Side-chain choices in a nanobody against acylphosphatase

The target is an acylphosphatase from Bacteroidota, a small enzyme that hydrolyzes acyl phosphates.

Target sequence: MKTVRLIIKGKVQGVFYRATAKDVADLTGVKGWVKNLPDNNVEITATATEETLQKFINWCKQGPPKARVDDVIVEELDLEEFNGFRIIR

Starting nanobody: EVQLVESGGGLVQPGGSLRLSCAASGYTISDDPVGWYRQAPGKGREFVAAISSGGSTRYADSVKGRFTISRDNSKNTVYLQMNSLRAEDTAVYYCAAFDVLRSLNTYWGQGTQVTVSS

Here is the predicted structure of the unmutated complex.
Amino acid sequence: MKTVRLIIKGKVQGVFYRATAKDVADLTGVKGWVKNLPDNNVEITATATEETLQKFINWCKQGPPKARVDDVIVEELDLEEFNGFRIIR
Amino acid sequence: EVQLVESGGGLVQPGGSLRLSCAASGYTISDDPVGWYRQAPGKGREFVAAISSGGSTRYADSVKGRFTISRDNSKNTVYLQMNSLRAEDTAVYYCAAFDVLRSLNTYWGQGTQVTVSS
């Protein structure tokens, strides 16, 4: 189990990014949260096995169909446990 | 080309049981996570259950102990056994699959209605 912080840069707000990320996270078993940042980027904190995290990060680089993802910055954090995956407003 | 088709919904009394099926075509479900979501009238879609490629299962807290997800790879089909049904389980149930190897898309079925009513 590892915890990572992801910063998703691009046209990623107002394109269902957070809702779709939650659907993918729930389906794959990723726990954590997603929120919009004031700078129009998206931040995710995600905890899962390394294999599952790599699959999730690959999705994050693509995003939902209407998104344009320019970059995904990944930072490993100290392990943190979560109850499910939530959208933070 | 990819098609997920749900079946097995219907009208059932509280405390009853239903088994939902999700048959896939154009897509091999054994390699990827597959699961169930539901949407009640006027509400957002919510996660119900998922099964990983390795066979591990996950459930929403509201259905733990009552619902069981399983997979039959020889039939390319996922099942949701729903026991001890309650009125709050009334919803359209959707099968979903995440294609981790190719498109990175989430595929959705058209849904099957489950109504729990006395």

The site spans two helical stretches of the target, one bearing D23, V24, D26, L27 and T28, with G29 in the adjoining loop, and the other bearing K55, N58, W59 and Q62. Numbering runs sequentially along each chain and follows no antibody scheme. All structures and binding effects here are computed, and would need experiments to confirm them. The starting nanobody is the first running best.

Problem: Is the P33N variant predicted to bind worse than the running best?

Solution: Yes, far worse. P33 in CDR1 rests against target L27 and T28. The variant cannot be placed reliably, but a polar amide plausibly suits this spot less than proline's nonpolar ring.

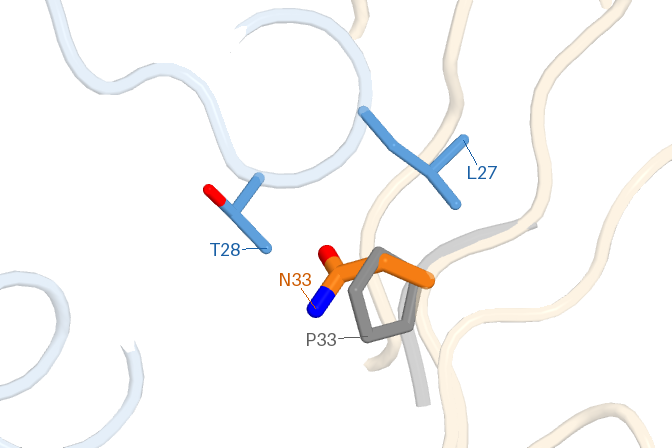
P33N is overlaid on the earlier pose, with the old side chain gray, the new one orange, and target L27 and T28 blue. Each close-up shows one of several predicted models, with close polar atoms joined by dashes; a bond that most other predictions lack is treated as absent in the text.

Problem: Is the R58S variant modelled as a stronger or weaker binder than the running best?

Solution: Weaker. R58 in CDR2 hydrogen-bonds to the backbone of target L27 and lies against G29. The variant's pose is uncertain, though serine is probably too short to do either.

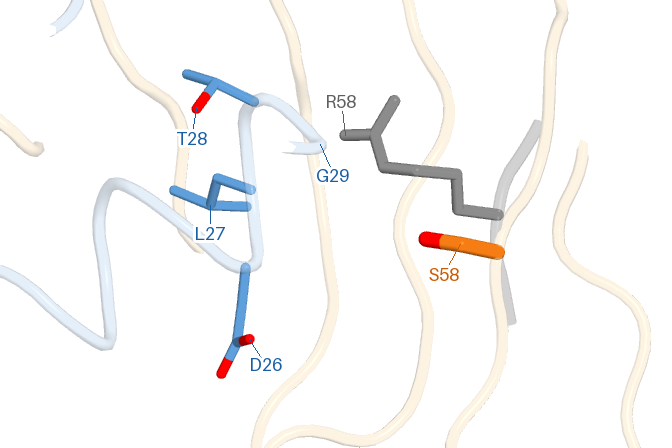
R58S is shown with target D26, L27, T28 and G29.

Problem: What is the predicted binding outcome of L104Y?

Solution: No meaningful shift, so leucine stays. L104 in CDR3 touches target N58 and Q62. Tyrosine adds target W59, but the backbones of binder positions 103 and 104 lose their hydrogen bonds to Q62. Gain and loss may cancel.

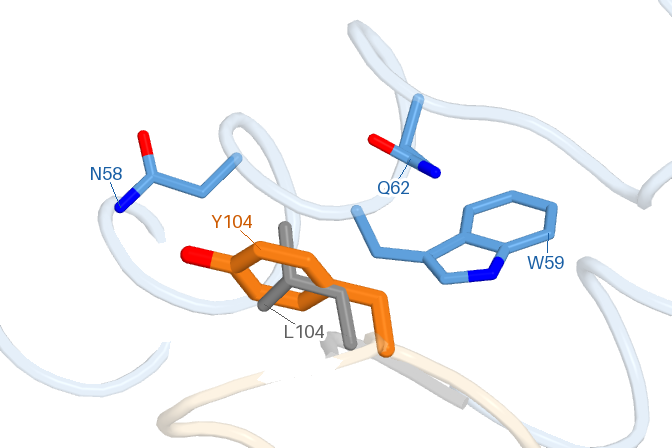
L104Y is shown with target N58, W59 and Q62.

Problem: Determine whether the V100Q variant retains, exceeds, or falls short of the running best's computed binding.

Solution: It exceeds it by a wide margin and becomes the running best. Both side chains at this CDR3 position lean on target K55, so the contacts do not explain the gain. A polar amide may be a better neighbor for the charged lysine.

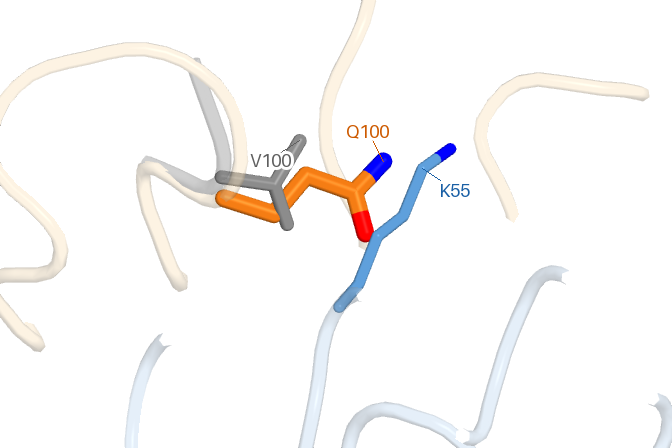
V100Q is shown with target K55.

Problem: Is the T106R variant expected to bind worse than the running best?

Solution: Yes, worse. T106 in CDR3 only grazes target V24, whereas arginine lies against V24 and D23 and forms a salt bridge with the latter. Immobilizing arginine and stripping away its water may cost more than these contacts return.

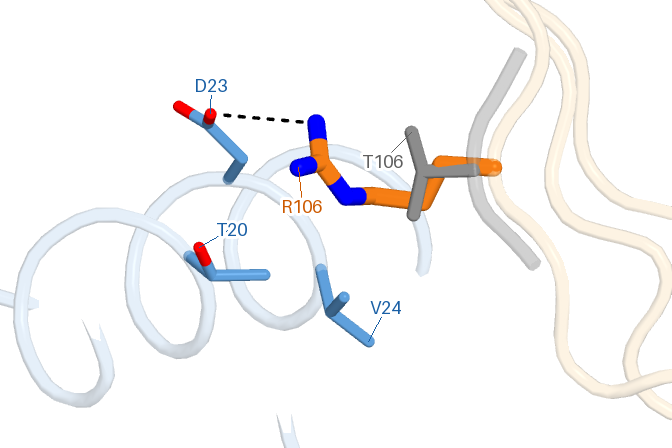
T106R is shown with target T20, D23 and V24.

Problem: Is the S52D variant predicted to bind more strongly or more weakly than the running best?

Solution: More strongly, and S52D joins V100Q in the running best. Neither residue at this CDR2 position makes lasting contact with the target. An effect on loop shape or long-range electrostatics is possible, but the cause is unclear.

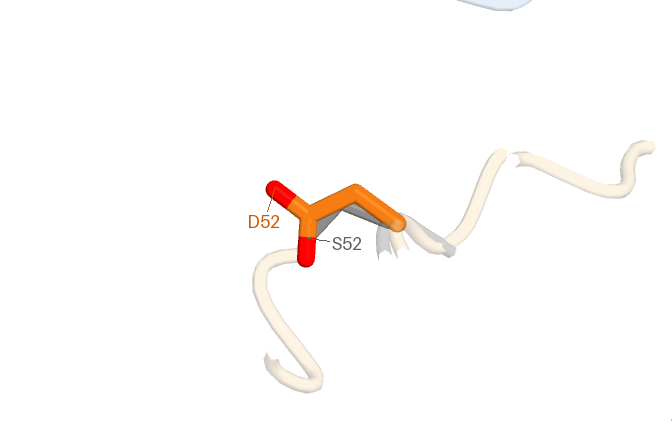
S52D is shown with no target residue near enough to draw.

Problem: What is the computed binding outcome of A97E?

Solution: A large reduction. Alanine and glutamate at this CDR3 position both just brush target L27. The larger side chain may fit poorly, with a further penalty for putting charge beside a leucine.

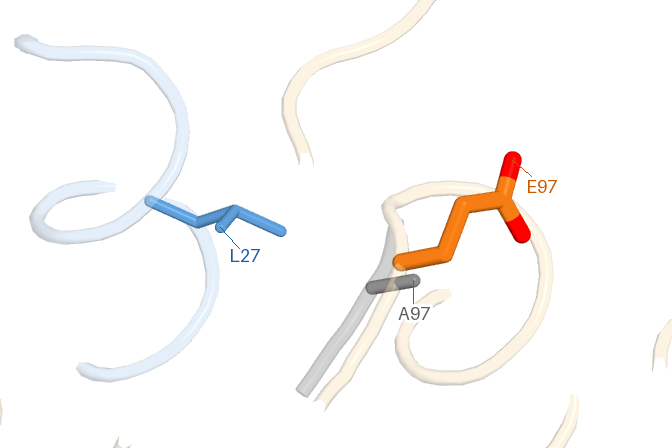
A97E is shown with target L27.

Problem: Determine whether the R58K variant retains, exceeds, or falls short of the running best's predicted binding.

Solution: It falls short. Binder R58 now hydrogen-bonds to the backbone of target D26 and L27 and touches G29. Lysine trades all this for a salt bridge with D26. Together with R58S, this suggests that arginine's broad guanidinium group supplies more than charge.

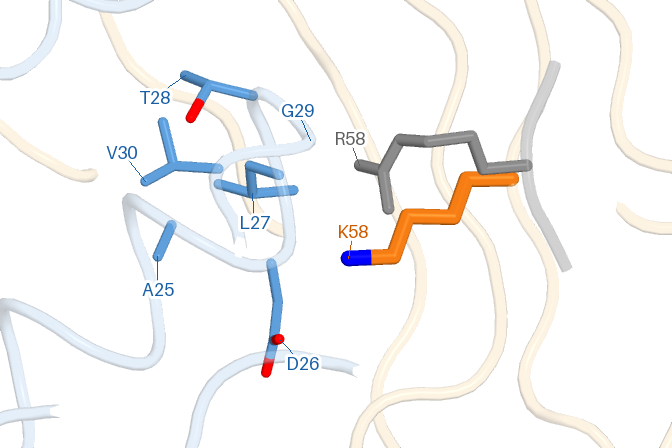
R58K is shown with target A25 through V30.

Problem: Is the L104S variant modelled as worse at binding than the running best?

Solution: Yes, worse. Leucine here sits against target N58, W59 and Q62, and serine keeps only the backbone hydrogen bond to Q62. Among other shifts, binder N105 gains a bond to Q62 and binder A96 leaves target L27. The lost packing probably outweighs the gains.

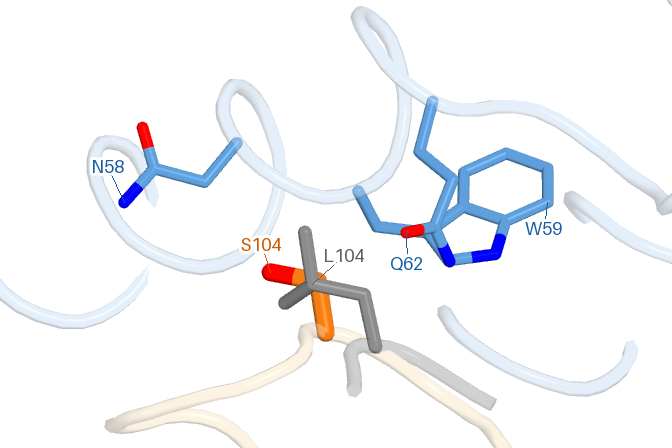
L104S is shown with target N58, W59 and Q62.

Problem: Is the L104V variant expected to be a stronger or weaker binder than the running best?

Solution: Much weaker. Valine keeps target W59 but loses N58 and Q62, including the backbone hydrogen bond, and contacts around target D26 and L27 rearrange. Branching close to the backbone may distort the loop, which could explain why valine fares worse than serine or tyrosine.

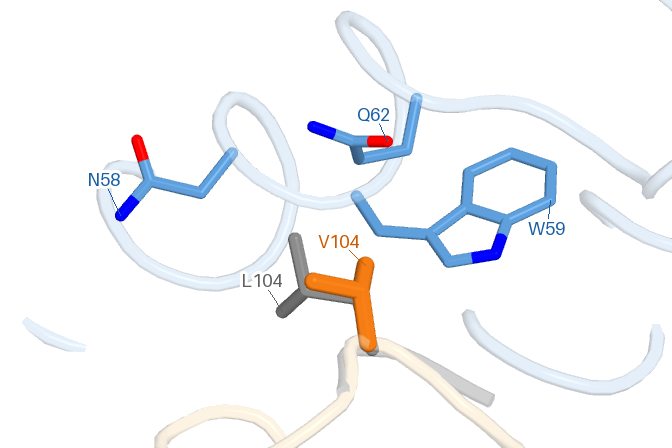
L104V is shown with target N58, W59 and Q62.

Problem: What is the modelled binding outcome of P33G?

Solution: A large reduction. Proline's contact with target L27 and T28 dwindles to a glancing touch on L27. Binder L104 also loses target N58, although binder Q100 gains a hydrogen bond to target K55. Glycine likely removes both nonpolar surface and loop stiffness.

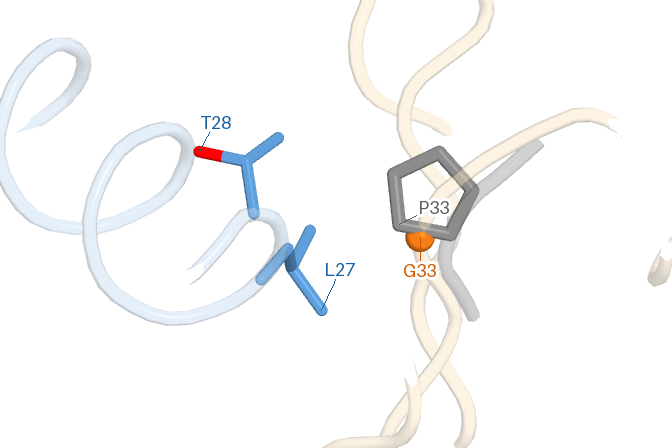
P33G is shown with target L27 and T28.

Problem: Determine whether the A96Y variant retains, exceeds, or falls short of the running best's expected binding.

Solution: It exceeds it, and A96Y is carried forward. Alanine at the base of CDR3 touches target L27, while tyrosine reaches D23 too. Binder Y37 gains a hydrogen bond to the L27 backbone and binder N105 one to target Q62, though binder L104 no longer packs against W59 or Q62. The ring probably fills spare room beside the helix.

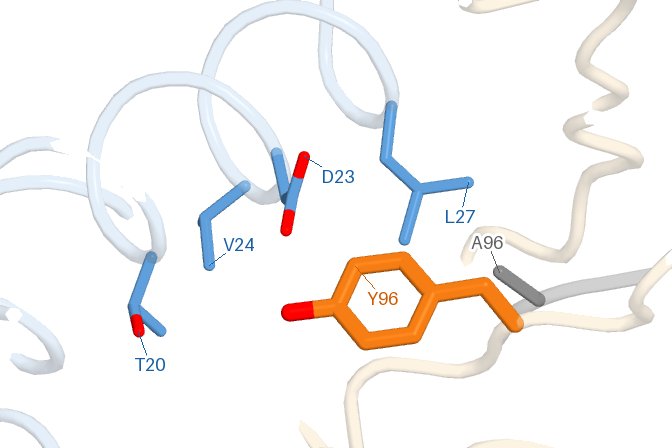
A96Y is shown with target T20, D23, V24 and L27.

Problem: Is the A97L variant predicted to bind worse than the running best?

Solution: Yes, worse. Like alanine, leucine hardly reaches target L27. Since leucine is uncharged, bulk itself seems unwelcome here.

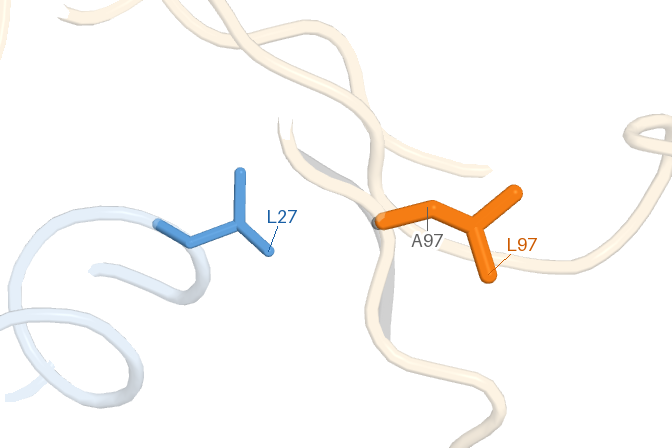
A97L is shown with target L27.

Problem: Is the F98M variant computed to be a stronger or weaker binder than the running best?

Solution: Weaker. F98 in CDR3 bridges both helices through target V24, T28 and W59. Methionine holds only W59, although binder P33 regains T28. A flexible chain apparently covers this largely nonpolar patch less well than a flat ring.

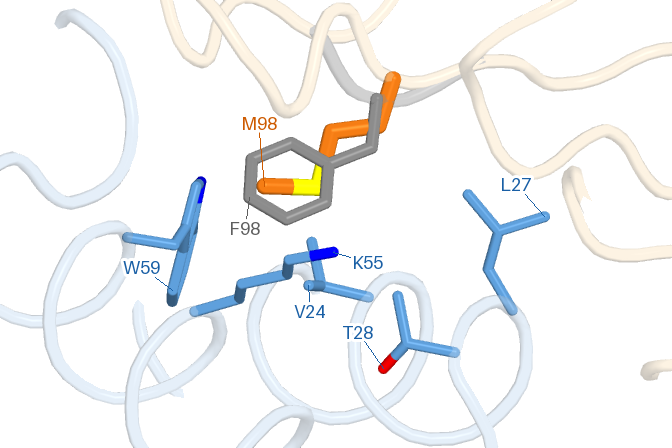
F98M is shown with target V24, L27, T28, K55 and W59.

Problem: What is the expected binding outcome of P33L?

Solution: A reduction. Proline now touches only target L27. Leucine reaches T28 as well, but binder A50 in CDR2 loses its contact with L27. The extra bulk may push neighboring surfaces apart.

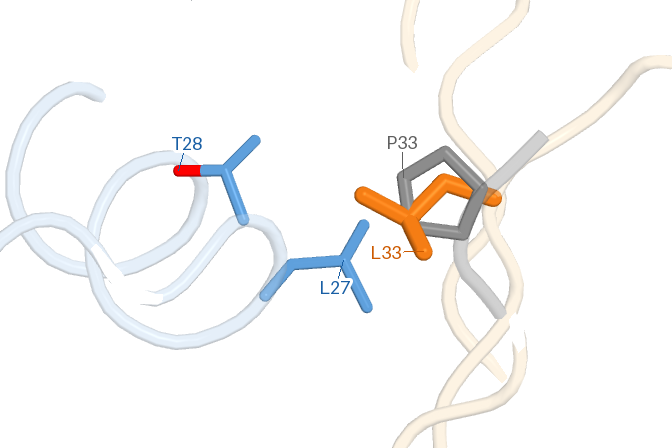
P33L is shown with target L27 and T28.

Problem: Determine whether the F98R variant retains, exceeds, or falls short of the running best's modelled binding.

Solution: It falls far short. No dependable pose emerges, so the new contacts are unknown. Burying a charge where phenylalanine meets target V24, T28 and W59 is probably costly.

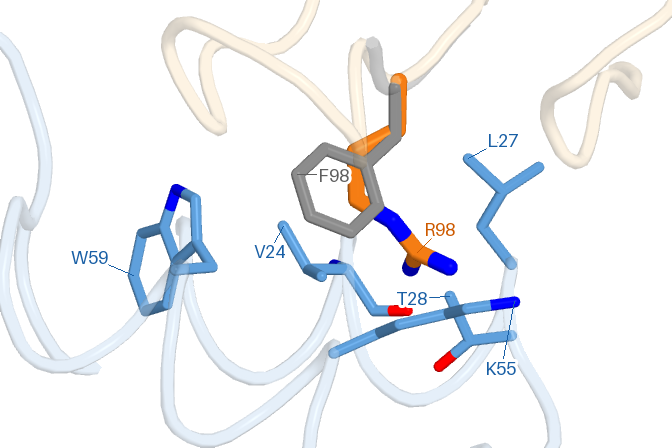
F98R is overlaid on the earlier pose with target V24, L27, T28, K55 and W59.

Problem: Is the A97V variant expected to bind worse than the running best?

Solution: Yes, worse. The marginal contact with target L27 is unchanged and offers no explanation. With glutamate, leucine and valine all losing to alanine, crowding within the binder is a reasonable guess.

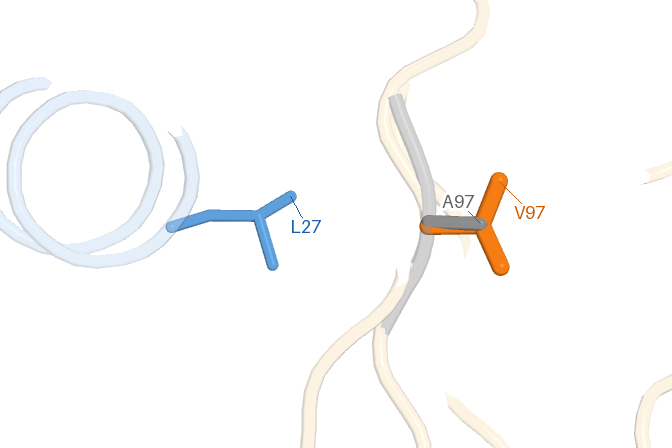
A97V is shown with target L27.

Problem: Is the P33E variant predicted to be a stronger or weaker binder than the running best?

Solution: Much weaker. Proline rests on target L27, while the glutamate variant has no trustworthy placement. As with asparagine, a polar group seems ill suited to this nonpolar contact.

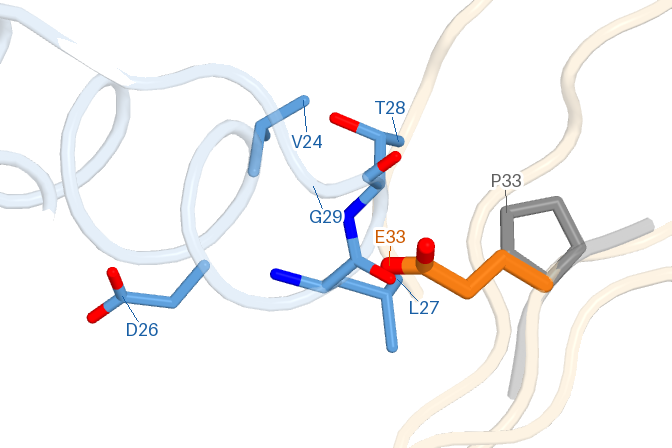
P33E is overlaid on the earlier pose with target V24 and D26 through G29.

Problem: What is the computed binding outcome of S103G?

Solution: A large reduction. S103 in CDR3 hydrogen-bonds through its backbone to target Q62. Glycine only skims Q62, and binder N105 loses its bond there too. Glycine has the same backbone groups, so added flexibility is the likely cause.

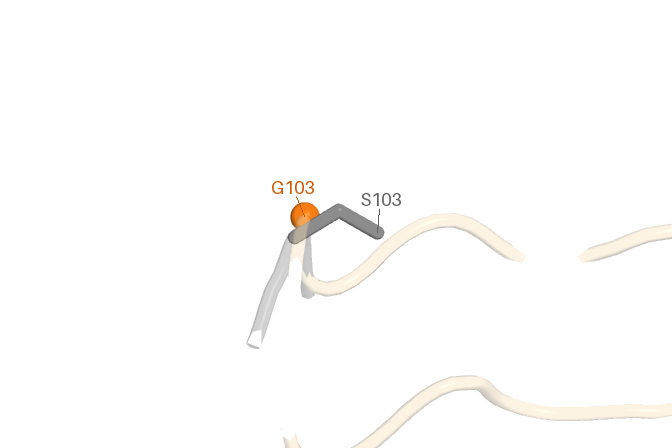
S103G is shown with no target residue near enough to draw.

The best design overall carries S52D, A96Y and V100Q, and is predicted to bind far better than the starting nanobody.

Final sequence: EVQLVESGGGLVQPGGSLRLSCAASGYTISDDPVGWYRQAPGKGREFVAAIDSGGSTRYADSVKGRFTISRDNSKNTVYLQMNSLRAEDTAVYYCYAFDQLRSLNTYWGQGTQVTVSS

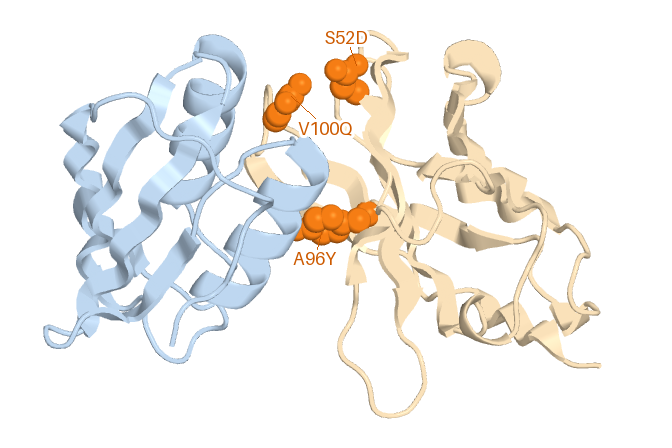
The final complex has the target in pale blue, the binder in pale orange, and the S52D, A96Y and V100Q side chains as orange spheres.

The predictions favor a binder that surrounds target L27 with closely fitting side chains: compact P33, small A50 and aromatic Y96. They favor the ring of F98 between the helices, and arginine at binder position 58 to bond with the target backbone. Framework residues Y37, F47 and W108 add contacts around target D23 and D26, though their importance is untested.

Along the other helix, the predictions prefer glutamine to valine at position 100, beside target K55. They also favor a CDR3 loop that presents S103, L104 and N105 to target Q62, with tyrosine tolerated at 104. Away from direct contact, aspartate is preferred to serine at 52.

The changes they disfavor in the binder are polar or bulkier residues at 33, anything larger than alanine at 97, flexible or charged chains at 98, serine or lysine at 58, serine or valine at 104, and glycine at 33 or 103. A new salt bridge to target D23 or D26 is not in itself enough to improve predicted binding.